Side-chain replacements in a minibinder against a TIGR02293 family antitoxin

This site asks a small helical protein to cover a chemically mixed surface. The target, the antitoxin component of a toxin-antitoxin system, presents the nonpolar Trp94, Phe103, Leu132 and Leu136 alongside the acidic Asp99 and Glu102. Two loop segments, Ile106 to Gly113 and Gly139 to Ala142, add both hydrocarbon and backbone groups that need partners if they are shielded from water.

Target sequence: MTTVSPAKIAAVMALTPLPRSFAELDDRVRGGLPKSALRASVEHVARTTEERRNLLFRIIPEATFKRRRDLLNPDESEKAERLARVFATAEYVWDSEADAREFLNIPHPLLDGRTPLDVSMTELGARRVEELLWKLFYGIPA

Starting binder: SSSAEEFKRALAEILLDIYASLRREAREARERLGSDDEEVERIYRASNRFLKEGYMGDIKFLNRLQ

Predicted starting complex, target first:
């Protein structure tokens, strides 16, 4: 399965410094990403302030998020990375942040009429969305 | 109906295949003809935008069909 670089994923999450390998990114996710990583990921994907808030609290209950001092737990960190990876993939394929956001928010017939964003809320769903994006990018060889 | 939904999925698959094939062939032609040529690059970027807008429009159209 083709994937975007760890630096592109981390950039969506506004992580500094950027990781140089998937091993480094994985270590950071397992150690707990900052709350800002989830905020940044949601800001890239959501169209409006209301949609951003709704998406954020769909991923982590509002009361729990407010109690976090600095770091997300590992499960919440994995969800932030997954969303960032889907967005980074869409941005690479469409070569436009705005077009990537539009794609993620439009119902798609090949996703049973669901938006790619909604489908991406599970690990298997995110894989389906990434597969669709790579099919769009590479085409079907003759 | 389930038949209508299956037909929409078939159309969406056809549109995906067409877009992907056109994008791949445009990319291959660009590589063959010289990605360092300013005019080739300009036309290539315009063709990508054209194809992208067409695909997104087609998907939106399919979503509106009942």
């Amino acid at each position: 399965m083709t994937t975007v670089s760890p630096a592109k994923i981390a950039a969506v999450m506004a992580l500094t410094p950027l990781p140089r390998s998937f091993a480094e990114l994985d270590d950071r996710v397992r150690g707990g990403l900052p709350k800002s990583a989830l905020r940044a990921s949601v800001e890239h994907v959501a169209r409006t302030t209301e949609e951003r808030r709704n998406l954020l609290f769909r991923i982590i209950p509002e009361a729990t998020f407010k109690r976090r001092r600095d770091l997300l737990n590992p499960d919440e960190s994995e969800k932030a990375e997954r969303l960032a990876r889907v967005f980074a993939t869409a941005e690479y394929v469409w070569d436009s942040e705005a077009d990537a956001r539009e794609f993620l928010n439009i119902p798609h017939p090949l996703l049973d009429g669901r938006t790619p964003l909604d489908v991406s809320m599970t690990e298997l769903g995110a894989r389906r969305v990434e597969e669709l994006l790579w099919k769009l990018f590479y085409g079907i060889p003759a | 109906s389930s038949s209508a939904e299956e037909f929409k999925r078939a159309l969406a698959e056809i549109l995906l295949d067409i877009y992907a094939s056109l994008r791949r062939e445009a990319r291959e032609a660009r590589e063959r003809l010289g990605s360092d040529d300013e005019e080739v690059e300009r036309i290539y970027r315009a063709s990508n935008r054209f194809l992208k807008e067409g695909y997104m429009g087609d998907i939106k159209f399919l979503n509106r069909l009942q």

All structures and outcomes described here are computed, and none rests on a binding measurement. The binder has 66 residues in two helices, so every residue numbered above 66 belongs to the target. Each mutant is made from, and compared with, the best design so far, called the parent.

In the L16F+R23F+M56F+K60M mutant, predicted recognition of the target is greatly improved over the starting design. Phe16, in the first helix, keeps the leucine's contacts with Leu110, Leu132, Lys135 and Leu136 and also reaches Ala142. Phe23 lies against Trp94 and Leu136, where arginine touched Phe137 and hydrogen-bonded to the Val93 backbone. In the second helix, Phe56 adds Asp99 and Ile106 to the methionine's contacts with Trp94, Glu102 and Phe103, while Met60 stays on Ile106 without the lysine's salt bridge to Glu102. Elsewhere, Asp17 gains Pro141 and a hydrogen bond to the Ala142 backbone, Arg24 meets Tyr138, and Tyr19 draws back from Leu136. Greater nonpolar burial probably underlies the gain, although this mutant cannot apportion the credit. It becomes the parent.

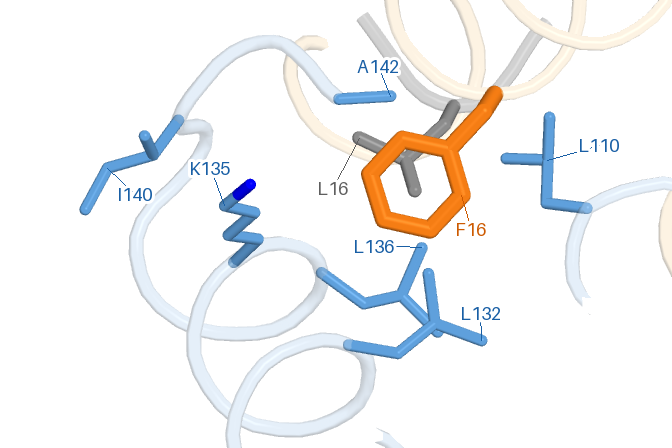
L16F among target Leu110, Leu132, Lys135 and Leu136, with the old side chain gray, the new one orange and target residues blue. Only one of the repeated predictions is pictured each time, with dashes for its possible hydrogen bonds; the discussion ignores those that don't recur across predictions.

With A12Y+E13D+F23I+N63R, predicted binding deteriorates sharply, and the mutant cannot be placed reliably on the target. In the parent, Ala12 sits against Pro109 and Leu110, Glu13 only grazes the surface, Phe23 covers Trp94 and Leu136, and Asn63 hydrogen-bonds to the Pro107 backbone. Crowding of the loop by tyrosine or arginine and loss of the ring at 23 are all possible causes. The parent is retained.

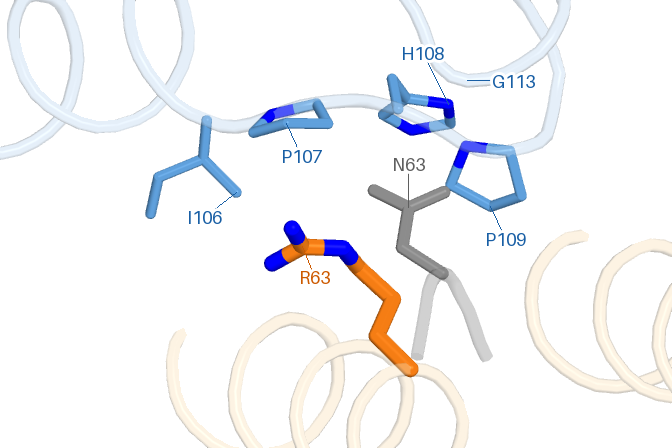
N63R beside target Ile106, Pro107, His108 and Pro109.

M60R yields a binder expected to grip the target about as firmly as the parent. Arginine keeps the methionine's contact with Ile106 and forms a salt bridge with Glu102. The cost of stripping water from the charges may offset their attraction, and Met60 stays.

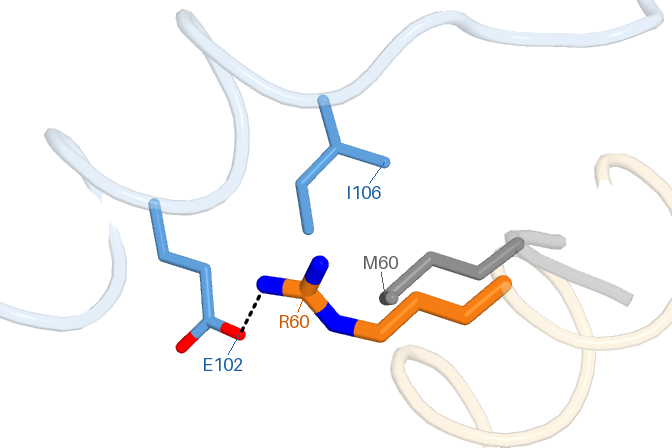
M60R with target Glu102 and Ile106.

Grafting S3E onto the parent leaves its modelled grip essentially unchanged. Neither serine nor glutamate makes lasting contact with the target from this position at the start of the first helix, so the added charge has no evident partner. Ser3 is kept.

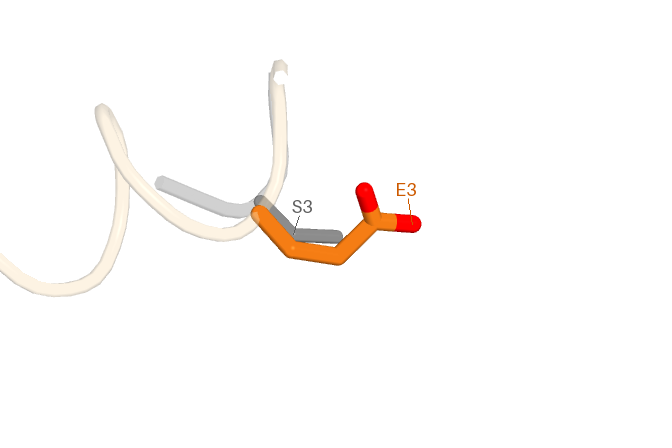
S3E, with no target residue near enough to be drawn.

In the F23I mutant, predicted recognition is much poorer than in the parent. Isoleucine still touches Leu136 but no longer reaches Trp94. The second helix also suffers, as Tyr55 loses Phe103 and both Phe56 and Ile59 lose Ile106. Nonpolar character alone is apparently insufficient at 23, where the reach and flat face of a ring may help seat the whole binder. Phe23 is kept.

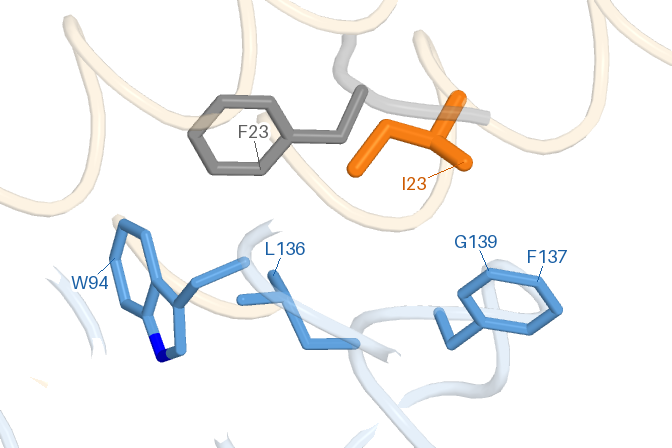
F23I near target Trp94, Leu136, Phe137 and Gly139.

For F16V+R24W+F56Y+N63T, computed binding falls far below that of the parent, and no dependable complex emerges. Valine shortens the side chain lying among Leu110, Leu132 and Leu136, and tryptophan replaces an arginine resting on Tyr138 and Gly139. Tyrosine brings a hydroxyl into the patch around Trp94 and Phe103, while threonine removes the amide that bonds to Pro107. Any of these could contribute, and none is carried forward.

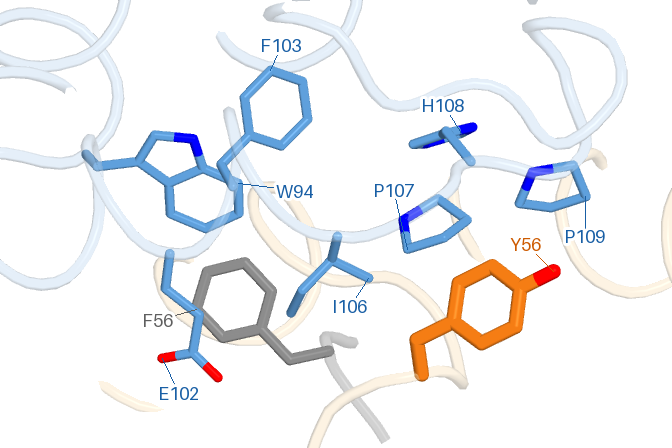
F56Y near target Trp94, Glu102, Phe103 and Ile106, with the mutant laid onto the parent's pose.

R9E+A12V+F56Y+L62F gives a binder predicted to hold the target far less firmly. Glu9 loses the arginine's faint touch on Leu110, whereas Val12 keeps Pro109 and Leu110, and Phe62 keeps Pro109. Tyr56 preserves most of the phenylalanine's contacts and hydrogen-bonds to the backbone of Asp99 and Phe103. Phe16 gains His108 and Lys52 lies closer against Asp99, but the first helix slips from the target's tail: Phe16 and Asp17 lose Ala142, and Ala20 loses Gly139. The larger side chains may shift the binder enough to outweigh the new hydrogen bonds. The parent stands.

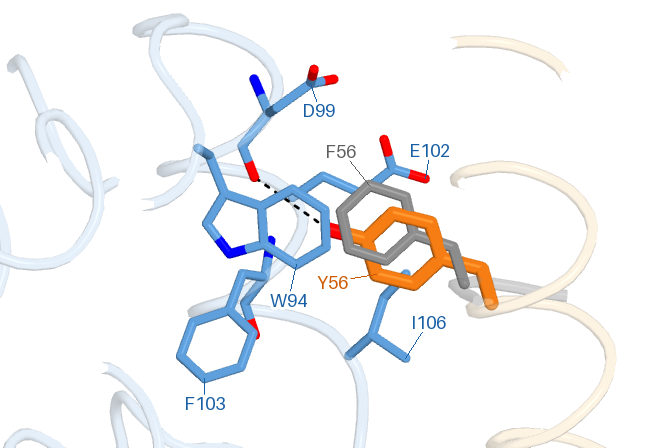
F56Y with target Trp94, Asp99, Glu102, Phe103 and Ile106.

Introducing M60Q makes no appreciable difference to the predicted grip. Glutamine rests against Ile106 as methionine does. Together with the arginine result, this suggests that a long, flexible side chain suffices here whether its tip is nonpolar, polar or positive. Met60 remains.

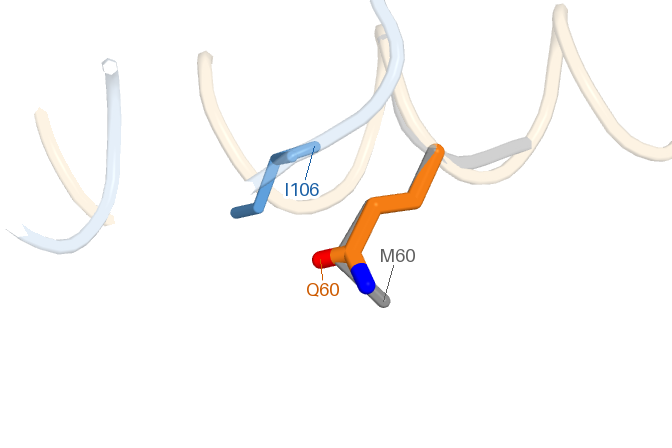
M60Q next to target Ile106.

In the D17N+R27E+K52H+F56D mutant, modelled recognition is far weaker than in the parent, with no trustworthy binding arrangement. The parent uses Asp17 to bond to the Ala142 backbone, Arg27 to bond to the Phe137 backbone, and Lys52 to engage both the Trp94 backbone and Asp99. Glutamate cannot donate the arginine's hydrogen bond, histidine is shorter than lysine and mostly uncharged, and Asp56 would place a negative charge near Asp99 and Glu102. Charge repulsion and lost burial are plausible but inseparable causes, and the mutant is set aside.

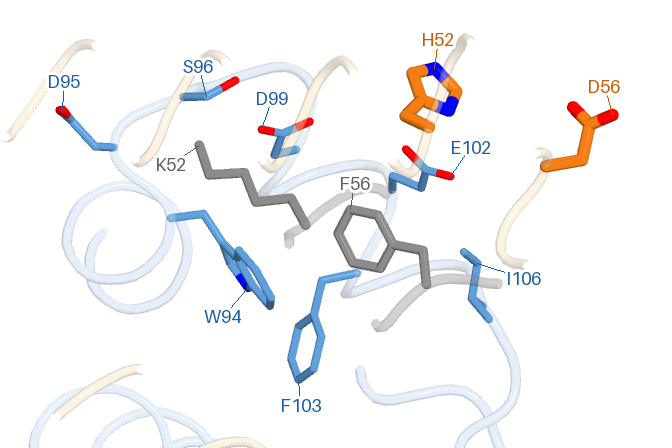
F56D+K52H near target Trp94, Asp99, Glu102 and Phe103, with the mutant laid onto the parent's pose.

With F16L+R27L+I59Q+L62K, predicted binding drops steeply, and the binder's position on the target is uncertain. Leucine at 16 removes the ring that reaches Ala142, and leucine at 27 cannot hydrogen-bond to Phe137. Ile59 and Leu62, which both cover Pro109 in the parent, become polar and charged, respectively. That exchange probably suits a proline ring poorly, though its effect is not isolated. The parent is unchanged.

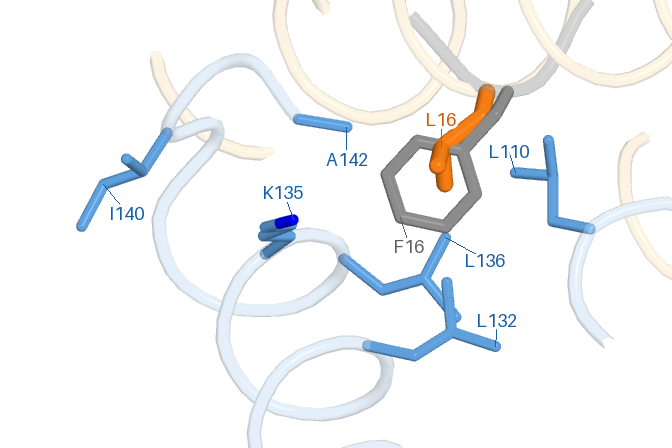
F16L among target Leu110, Leu132, Leu136 and Ala142.

I59L produces a binder computed to grip about as firmly as the parent. Leucine keeps His108 and Pro109 but gives up Ile106. Met60 also leaves Ile106, and Tyr55 leaves Phe103. These contacts appear dispensable while an aliphatic side chain still covers the loop. Ile59 is retained.

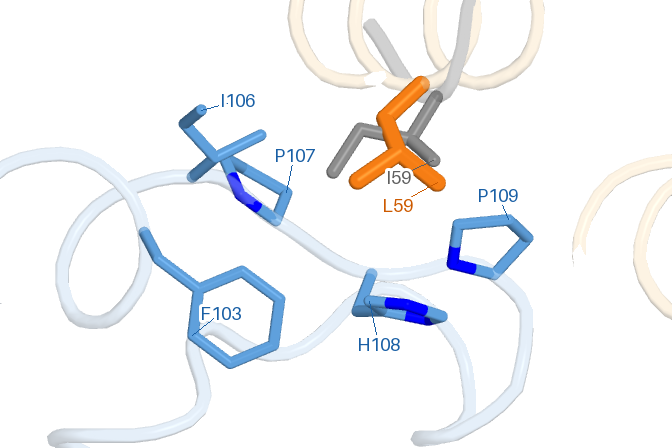
I59L beside target Ile106, His108 and Pro109.

Grafting Y19F onto the parent improves its predicted grip. Tyr19, in the first helix, only brushes Leu136, whereas Phe19 settles against both Leu136 and Trp94. Its neighbors adjust, with Phe23 exchanging Leu136 for Val93 and Tyr55 releasing Trp94 and Phe103. Without a hydroxyl to accommodate and desolvate, the ring can presumably enter this nonpolar patch more fully. This mutant becomes the parent.

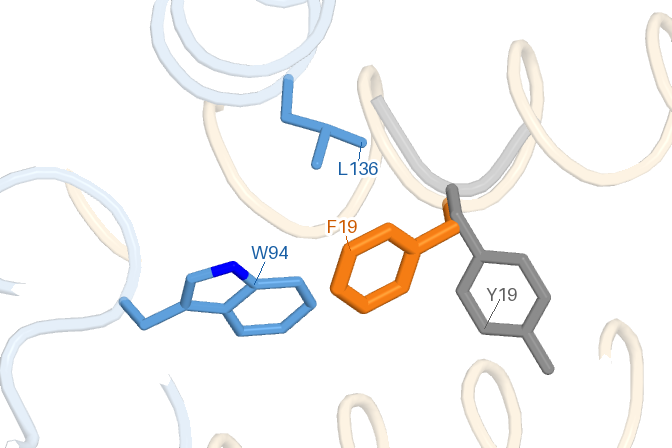
Y19F with target Trp94 and Leu136.

In the E13K+F23L+K52E+F56Y mutant, predicted recognition is much poorer than in the new parent, and no reliable complex is obtained. Position 13 is marginal to the interface, but the other replacements all surround Trp94. Leu23 lacks the ring that covers Val93 and Trp94, Glu52 would face Asp99 with a like charge, and Tyr56 adds a hydroxyl. Their separate effects are unknown, and none is adopted.

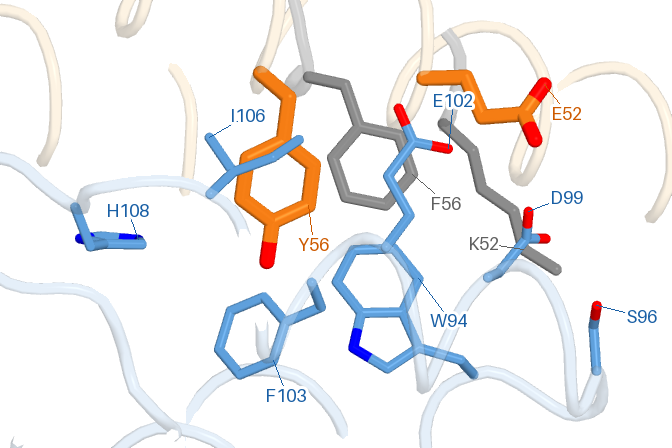
F56Y+K52E near target Trp94, Asp99, Glu102 and Phe103, with the mutant laid onto the parent's pose.

For F23R, a return to the starting residue, computed binding deteriorates greatly. Arginine recovers its hydrogen bond to the Val93 backbone but loses the ring's nonpolar contact with Val93 and Trp94. Arg24 also loses its hydrogen bond to the Tyr138 backbone, and Arg49 its salt bridge with Asp99. As with isoleucine, a large loss accompanies the departure from Trp94, suggesting that Phe23 supplies part of the first mutant's gain. Phe23 stays.

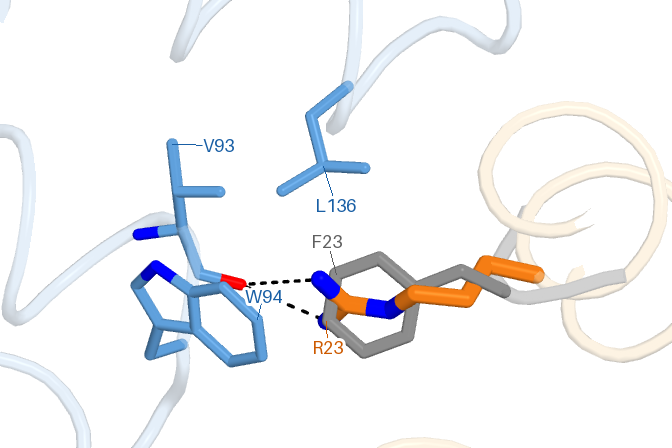
F23R beside target Val93, Trp94 and Leu136.

R9D+F16L+R27K+K52L yields a binder expected to grip far less firmly than the parent. Asp9 remains peripheral, and Lys27 preserves the hydrogen bond to Phe137 but not the arginine's close fit against it. Leu16 loses Ala142, while Leu52 touches Trp94 and Asp99 without the lysine's hydrogen bond or salt bridge. Asp17 detaches from Pro141 and Ala142, and Phe19 from Trp94, although Tyr55 gains Trp94 and Leu136. Weaker anchoring of both helices may explain the result, and the parent is kept.

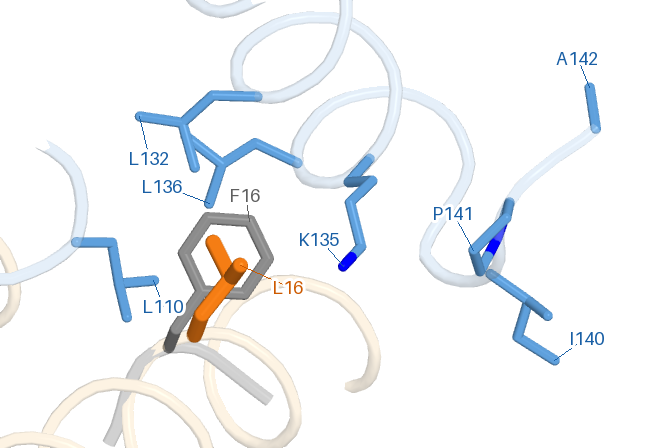
F16L with target Leu110, Leu132, Leu136, Pro141 and Ala142.

Introducing E13Q+F19K+K52E+N63H severely loosens the predicted grip and leaves the binding arrangement unresolved. Glu13 has little contact to lose. Lys19, however, would bring a charge to the patch formed by Trp94 and Leu136, Glu52 reverses the charge facing Asp99, and His63 replaces the asparagine bonded to Pro107. Several liabilities thus coincide, and the mutant is not carried forward.

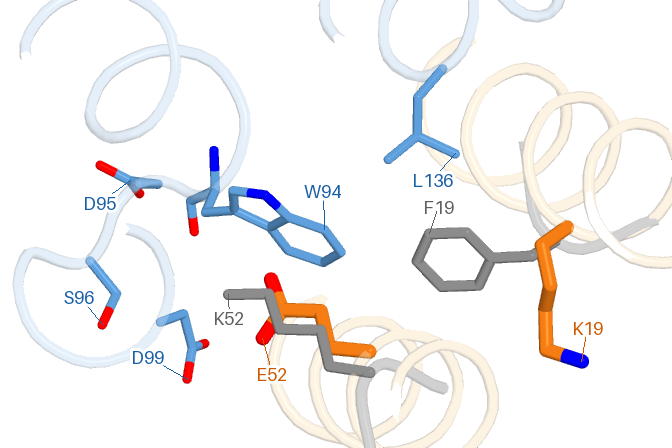
K52E+F19K near target Trp94, Asp99 and Leu136.

The best design overall is L16F+Y19F+R23F+M56F+K60M. It is predicted to bind far better than the starting design, and its interface is modelled with confidence.

Final binder: SSSAEEFKRALAEILFDIFASLFREAREARERLGSDDEEVERIYRASNRFLKEGYFGDIMFLNRLQ

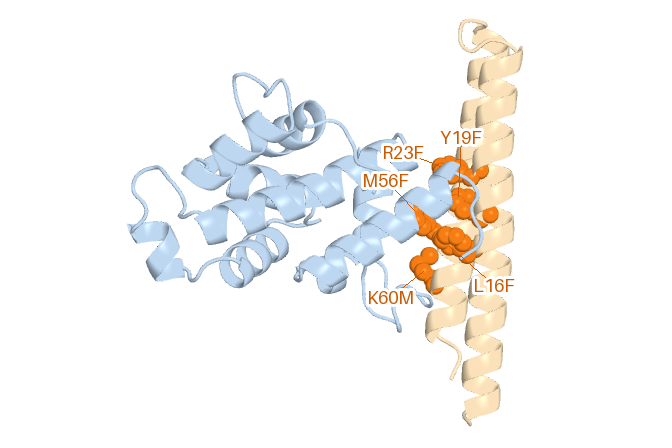
The final complex, with the target pale blue, the binder pale orange and side chains that differ from the start as orange spheres.

The predictions favor a binder that covers the target's Trp94 and Leu136 with nonpolar rings. The evidence is clearest at binder position 23, where phenylalanine far outperforms isoleucine and arginine, and at 19, where it outperforms tyrosine. Phenylalanine also appears to suit 16, among Leu110, Leu132 and Leu136, and 56, against Trp94 and Phe103, although neither is tested alone. Along the loop around Pro109, the favored design has a small Ala12, aliphatic residues at 59 and 62, and Asn63 bonded to the Pro107 backbone.

Polar anchors surround this core: Asp17, Arg24 and Arg27 bond to the target's C-terminal backbone, and Arg49 and Lys52 pair with Asp99. Position 60 accepts methionine, glutamine or arginine, position 59 isoleucine or leucine, and position 3 serine or glutamate. The predictions argue against giving up the ring at 23 or restoring the hydroxyl at 19. More tentatively, since these changes occur only in combination, they disfavor a smaller side chain at 16, tyrosine or aspartate at 56, a charge at 19, and loss of the positive charge at 52.